# Designing a Minibinder for a Ribonuclease P Protein

How does a small helical protein hold a surface where exposed hydrophobic side chains sit among flexible positive charges? It must cover the greasy patches without stranding the charges away from water or a partner. Our target, the ribonuclease P protein component from an unclassified Nitrospirota bacterium, poses this problem.

Target sequence: MARLSEDRSFFLKKSGDIERVKKTGRRLPTPLFNLMSCRSDMPHARVGVIVGKRLGGAVVRNRAKRLFRELARRVRGRLVPGRDLLIFPRHGALEAAPLVLQEAWLAALRQQALMRSSEEA

Starting binder, 69 residues: SVEEEAKKLFEETKKIGSDDAFYALMKLIQAYMEEYKDDPELMEFLEKIFNAVFDAQLEKELGMKFNNQ

The two are predicted to dock like this:
Amino acid sequence: MARLSEDRSFFLKKSGDIERVKKTGRRLPTPLFNLMSCRSDMPHARVGVIVGKRLGGAVVRNRAKRLFRELARRVRGRLVPGRDLLIFPRHGALEAAPLVLQEAWLAALRQQALMRSSEEA
Amino acid sequence: SVEEEAKKLFEETKKIGSDDAFYALMKLIQAYMEEYKDDPELMEFLEKIFNAVFDAQLEKELGMKFNNQ
């Protein structure tokens, strides 16, 4: 399965979808990032990563975006379908050990009931 | 409005100063929501405060405004 094809359907890009999550999303603050999520009519979950200018310059912002896109790809198959997520990286995420960030990410997903209960039969 | 009062409180807490203060405040609100989760009027009030404080901090971090319609 081609990675670019999966990325096109997985990552949120349309401003209307992003605005809908911003308006109606369930909010979750964490020390490393902020998360919003809401329902959608899509047969699979979608994830958007939004990085503000106050996080840093272009190199820093691109690094943050890549980091969280990779975290999202790792759980793509485990996300509850019909959910749109927005992730807002904070400075702490760029300084956290990779394992600490991964655990915070998974914990946030569980707290908002965004993880499927089983991939086993 | 409740949202306006919550924003005023948030601005005052910025004098304490840090992302730690924001996170601590949010955790306190969540604890209160857990304690009174069976009171729907109080829960509605607490949720409005929670969302208003969250959005104010997010606007600060992003450098742009949210429109709460």

All structures and binding outcomes here are computed, and none has been measured. Each variant is compared with the template, the best design up to that point.

## Asparagine 51 to glutamine

Binder Asn51, in helix 3, rests against target Arg27. Carrying glutamine, the modelled complex appears far less stable than the template. No reliable pose emerges, so we can only suspect that the extra methylene fits poorly.

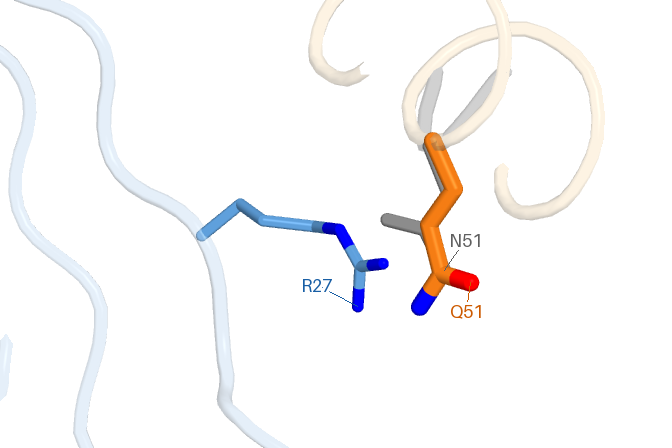
Asparagine 51 to glutamine, overlaid on the template's pose near Arg27, with the old side chain gray, the new orange and target residues blue. Here and below, any dashes link polar atoms that lie close in one sampled model; the text goes by what most predictions agree on, which may be fewer bonds.

## Phenylalanine 54 to valine, leucine 62 to isoleucine

In helix 3, binder Phe54 spans target Arg27, Leu28, Pro29, Asn34 and Met36, while binder Leu62 meets target Gly52 and Phe88. Swapped into the template, the pair is predicted to impair binding severely. The binder's placement becomes uncertain, and either substitution could be responsible.

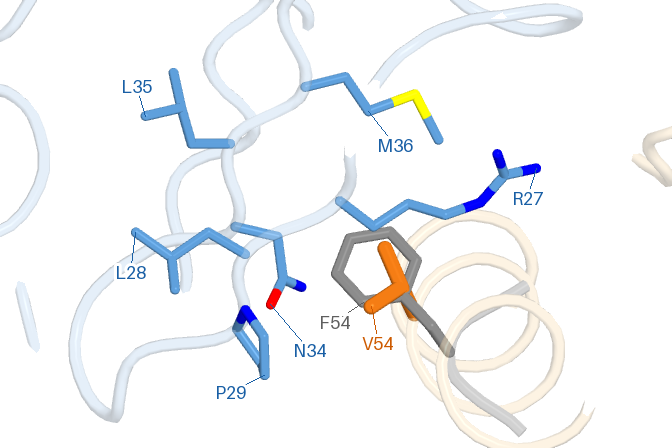
Phenylalanine 54 to valine, overlaid on the template's pose near Arg27, Asn34 and Met36.

## Phenylalanine 22 to tyrosine, phenylalanine 66 to proline

Binder Phe22, in helix 2, touches target Pro29; Phe66, in the binder's tail, touches target Lys22 and Met36. Grafting both substitutions onto the template greatly loosens its predicted grip. No convincing complex forms, and we cannot separate the added hydroxyl from the lost ring.

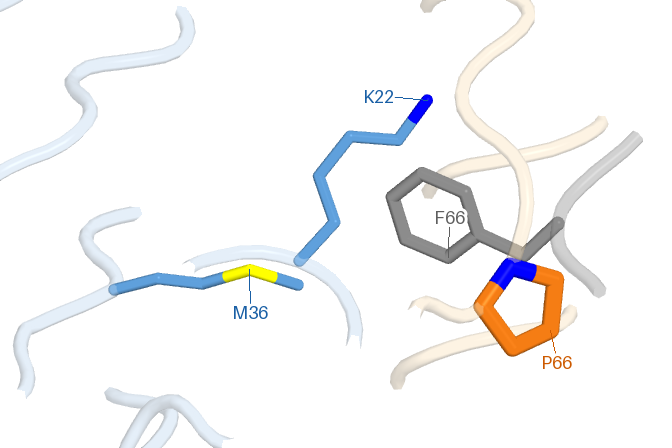
Phenylalanine 66 to proline, overlaid on the template's pose near Lys22 and Met36.

## Glutamate 61 to phenylalanine

Binder Glu61, in helix 3, hydrogen-bonds to target Asn34 and forms a salt bridge with target Arg90. The computed binding verdict is much worse, with no dependable pose. Phenylalanine can make neither bond, and this template probably relies on them.

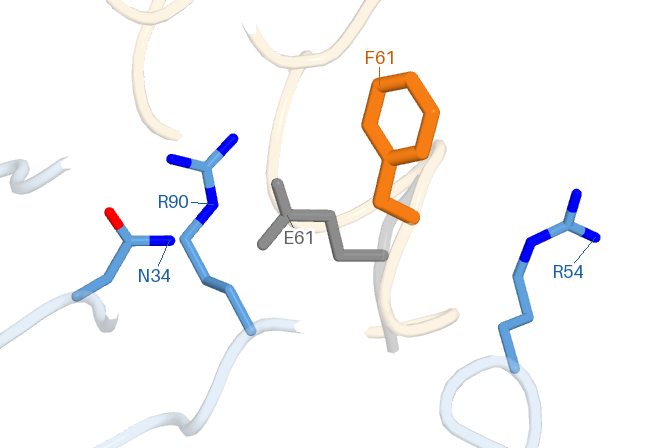
Glutamate 61 to phenylalanine, overlaid on the template's pose near Asn34, Arg54 and Arg90.

## Methionine 26 to isoleucine

Binder Met26, in helix 2, lies against target Pro29. With isoleucine, the predicted complex appears far less stable, and its arrangement is unresolved. A flexible, unbranched chain may follow the proline ring better.

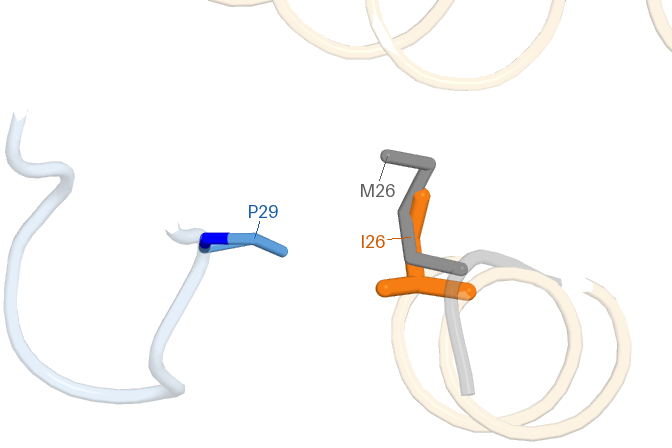
Methionine 26 to isoleucine, overlaid on the template's pose near Pro29.

## Leucine 62 to isoleucine

Binder Leu62, beside target Gly52 and Phe88, now changes alone. The swap sharply impairs predicted binding and leaves the pose in doubt. These residues are isomers, so shape is the likely issue. This substitution could alone explain the earlier result with valine 54.

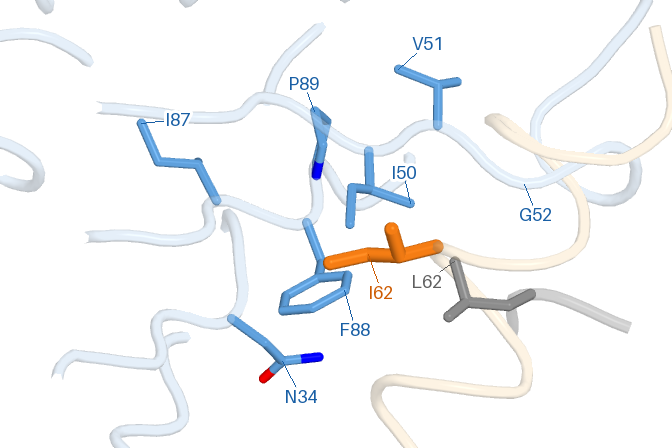
Leucine 62 to isoleucine, overlaid on the template's pose near Gly52 and Phe88.

## Leucine 58 to phenylalanine

Binder Leu58, in helix 3, contacts target Phe88. Grafting in phenylalanine greatly loosens the modelled grip. There is no trustworthy pose to inspect, but the larger ring may crowd its neighbor.

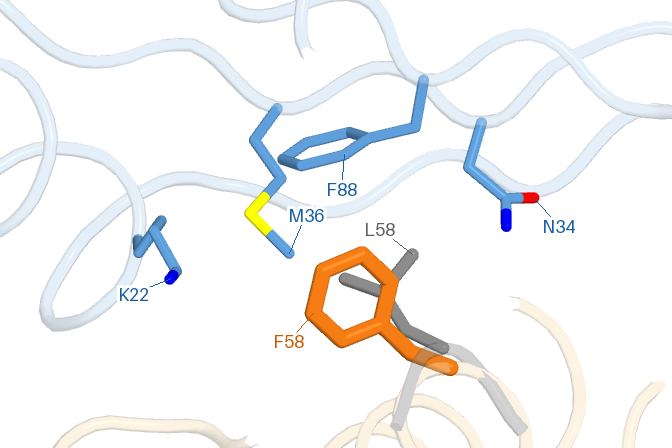
Leucine 58 to phenylalanine, with target Met36 and Phe88.

## Glutamine 57 to tryptophan, asparagine 67 to tyrosine

Binder Gln57, in helix 3, only grazes target Arg90, and Asn67 in the tail has no lasting target contact. The predicted verdict is much improved, and this variant becomes the template.

Trp57 lies against target Asn34 and Phe88, while Tyr67 still finds no steady partner. The broad indole is the likelier cause, although neither substitution is tested alone.

The interface also rearranges. Binder Tyr23 reaches target Arg90, and binder Gln30 meets target Pro29 as binder Phe22 and Phe54 leave it. A hydrogen bond to target Arg54 passes from the backbone of binder Lys60 to that of binder Gly17.

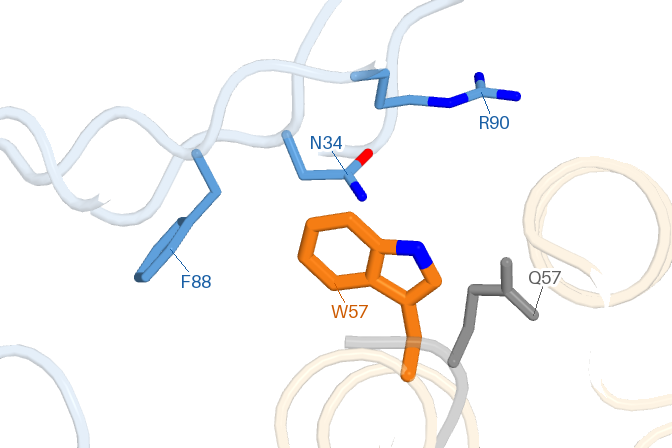
Glutamine 57 to tryptophan, with target Asn34, Phe88 and Arg90.

## Glutamate 61 to phenylalanine, with tryptophan 57 present

In this template, binder Glu61 touches target Gly52 and makes a backbone-to-backbone hydrogen bond with target Lys53. Carrying phenylalanine, the modelled complex appears more stable, and the substitution is kept.

Phe61 leans against target Arg54, whose long, flat-tipped side chain suits an aromatic ring. Binder Leu62 gains target Val51, and binder Met64 gains target Lys22 and Phe88, although the binder's Gly17 bond is lost. Why the reversal? Glu61 had already given up its two side-chain bonds, so replacing it probably costs little now.

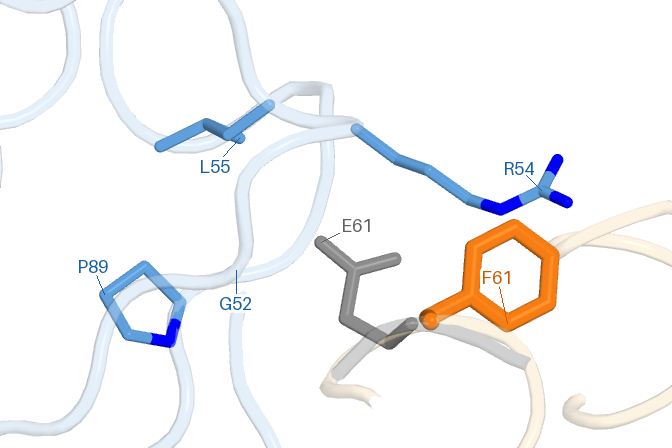
Glutamate 61 to phenylalanine, with target Gly52 and Arg54.

## Tyrosine 23 to phenylalanine

Binder Tyr23, in helix 2, covers target Pro29, Thr30, Pro31 and Arg90. The swap leaves predicted binding essentially unaltered, and the template keeps tyrosine. Phenylalanine makes the same contacts, suggesting that the hydroxyl contributes little.

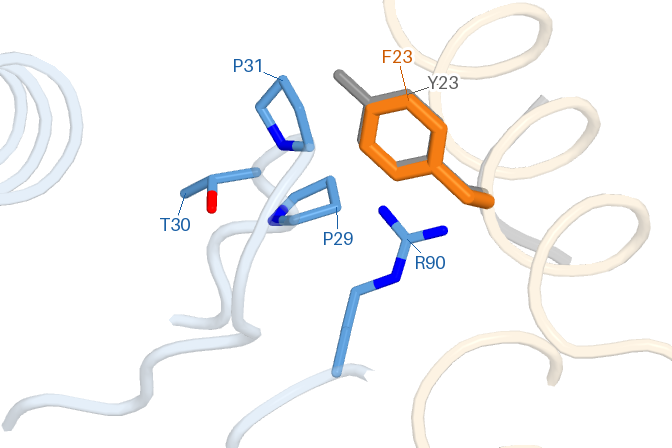
Tyrosine 23 to phenylalanine, with target Pro29, Thr30, Pro31 and Arg90.

## Methionine 26 to tyrosine

Binder Met26 still rests on target Pro29. Grafting in tyrosine greatly loosens the computed grip. Tyr26 keeps that contact, and binder Phe54 regains the proline while binder Gln30 loses it. The contacts do not explain so large a loss, though methionine's flexibility may again matter.

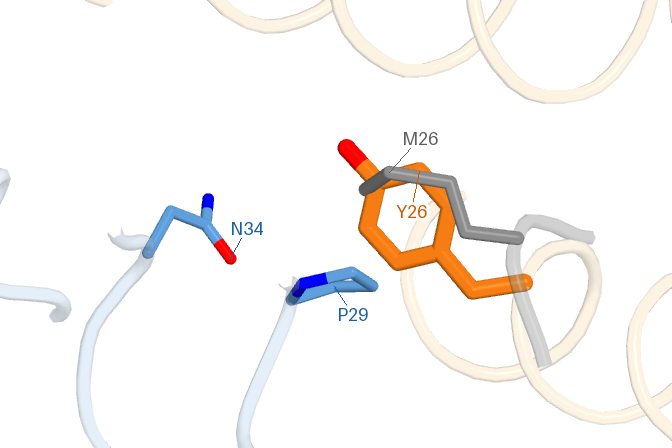
Methionine 26 to tyrosine, with target Pro29 and Asn34.

## Lysine 65 to proline

The backbone of Lys65, in the binder's tail, hydrogen-bonds to target Lys22. The predicted verdict is worse. Pro65 merely brushes that lysine, and binder Leu62 loses target Val51. Proline's ring restricts the backbone and may pull the tail out of bonding position.

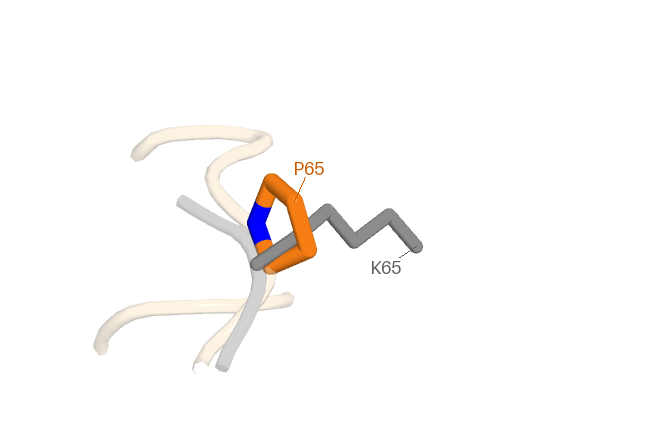
Lysine 65 to proline in close-up.

## Aspartate 19 to alanine

Binder Asp19, in helix 2, lies against target Arg90 and forms a salt bridge with it. With alanine, the computed complex appears far less stable and has no well-defined pose. Losing the charge pair is the likely reason.

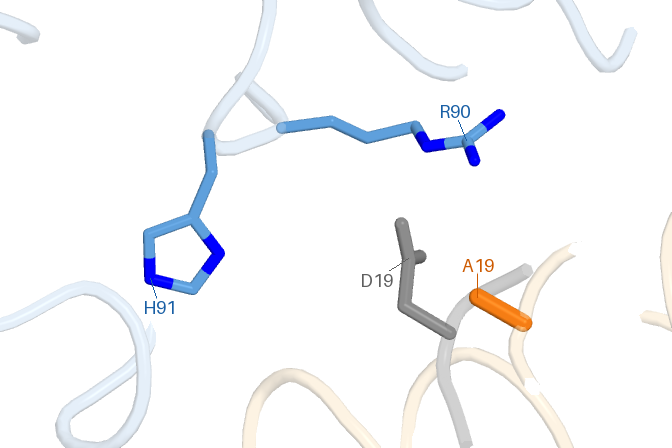
Aspartate 19 to alanine, with target Arg90 and His91.

## Phenylalanine 54 to leucine, aspartate 55 to glutamate

Binder Phe54 covers target Arg27, Leu28, Asn34 and Met36, and neighboring Asp55 forms a salt bridge with that arginine. Together, the swaps severely impair predicted binding, leaving no credible placement. Leucine may cover too little, or glutamate may misplace the charge.

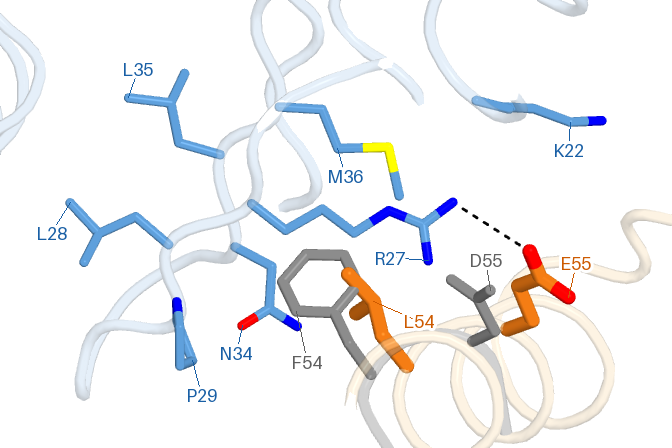
Phenylalanine 54 to leucine and aspartate 55 to glutamate, with target Arg27, Asn34 and Met36.

## Leucine 62 to valine

Binder Leu62 now touches target Ile50, Val51, Gly52 and Phe88. Grafting in valine improves the predicted grip, and this variant becomes the template.

Val62 keeps only target Gly52 and Phe88, so more contacts need not be better. The smaller side chain may let the helix seat more comfortably. Isoleucine shares valine's branching but is larger, and was tested on a different template.

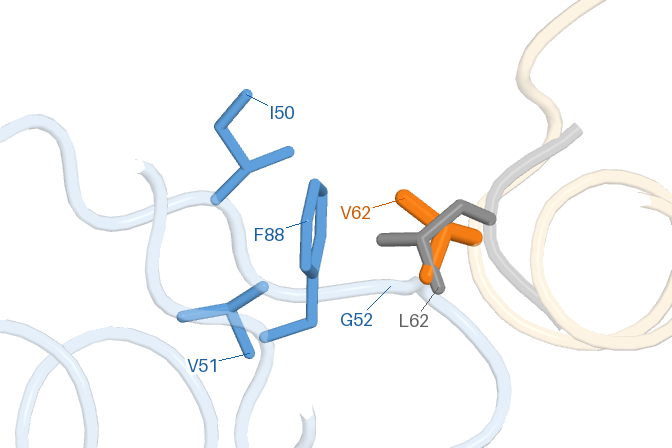
Leucine 62 to valine, with target Ile50, Val51, Gly52 and Phe88.

## Phenylalanine 50 to tyrosine, tryptophan 57 to tyrosine

In helix 3, binder Phe50 touches target Arg27 and Pro29, while Trp57 covers target Asn34, Phe88 and Arg90. The computed verdict is worse.

Tyr50 keeps its contacts and adds a hydrogen bond to the backbone of target Arg27, and binder Phe66 regains target Met36. Tyr57, however, loses target Phe88 and only skims its other partners. The lost indole plausibly outweighs the gains, though neither substitution is isolated.

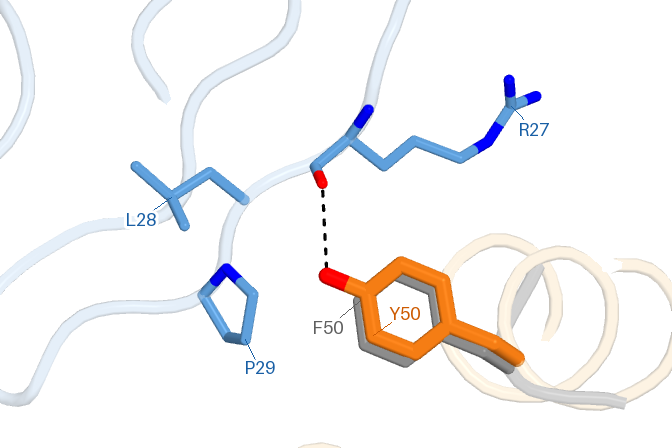
Phenylalanine 50 to tyrosine, with target Arg27, Leu28 and Pro29.

## Phenylalanine 54 to glutamine, phenylalanine 61 to methionine

Binder Phe54 still covers target Arg27, Leu28, Asn34 and Met36, and Phe61 meets target Arg54. Carrying both substitutions, the predicted complex appears far less stable, with no reliable pose. Either lost ring could be responsible.

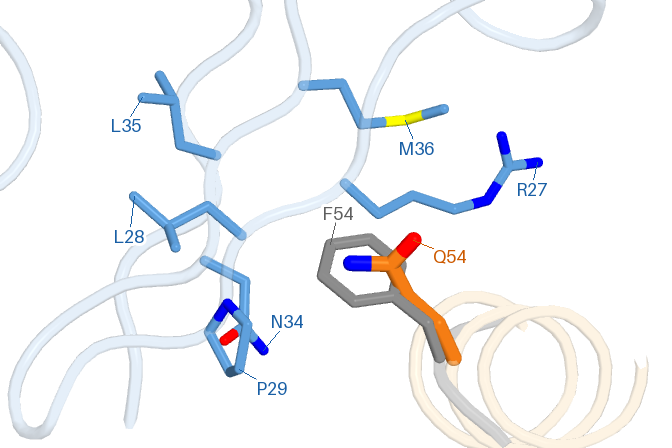
Phenylalanine 54 to glutamine, overlaid on the template's pose near Arg27, Asn34 and Met36.

## What this target wants

The best design carries Trp57, Phe61, Val62 and Tyr67. It is predicted to bind far better than the starting binder, with a confidently modelled interface.

Final binder: SVEEEAKKLFEETKKIGSDDAFYALMKLIQAYMEEYKDDPELMEFLEKIFNAVFDAWLEKFVGMKFYNQ

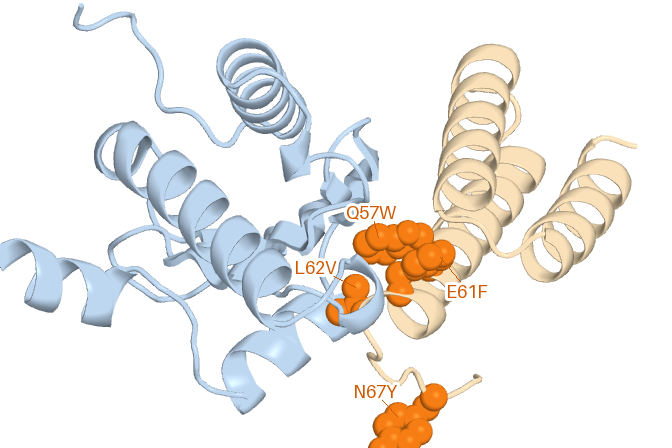
The final complex, target pale blue and binder pale orange, with side chains that differ from the start as orange spheres.

The predictions favor broad rings over the target's strands: binder Trp57 against Asn34, Phe88 and Arg90, and binder Phe54 against Arg27, Leu28, Asn34 and Met36, although position 54 never changes alone. Beside target Phe88, they favor aliphatic side chains, leucine at binder position 58 and compact valine at 62. Around target Pro29, they favor methionine at binder position 26 and either tyrosine or phenylalanine at 23.

At the charged margins, binder Asp19 and Asp20 pair with target Arg90, and binder Asp55 with target Arg27; only Asp19 is tested alone. Binder Phe61 suits target Arg54, but is favored only once the glutamate's side-chain bonds are gone.

The predictions argue against removing the binder's Asp19 charge, lengthening Asn51, enlarging Leu58, or placing isoleucine at 26 or 62, tyrosine at 26, or proline at 65. Each preference depends on the template in which it is tested.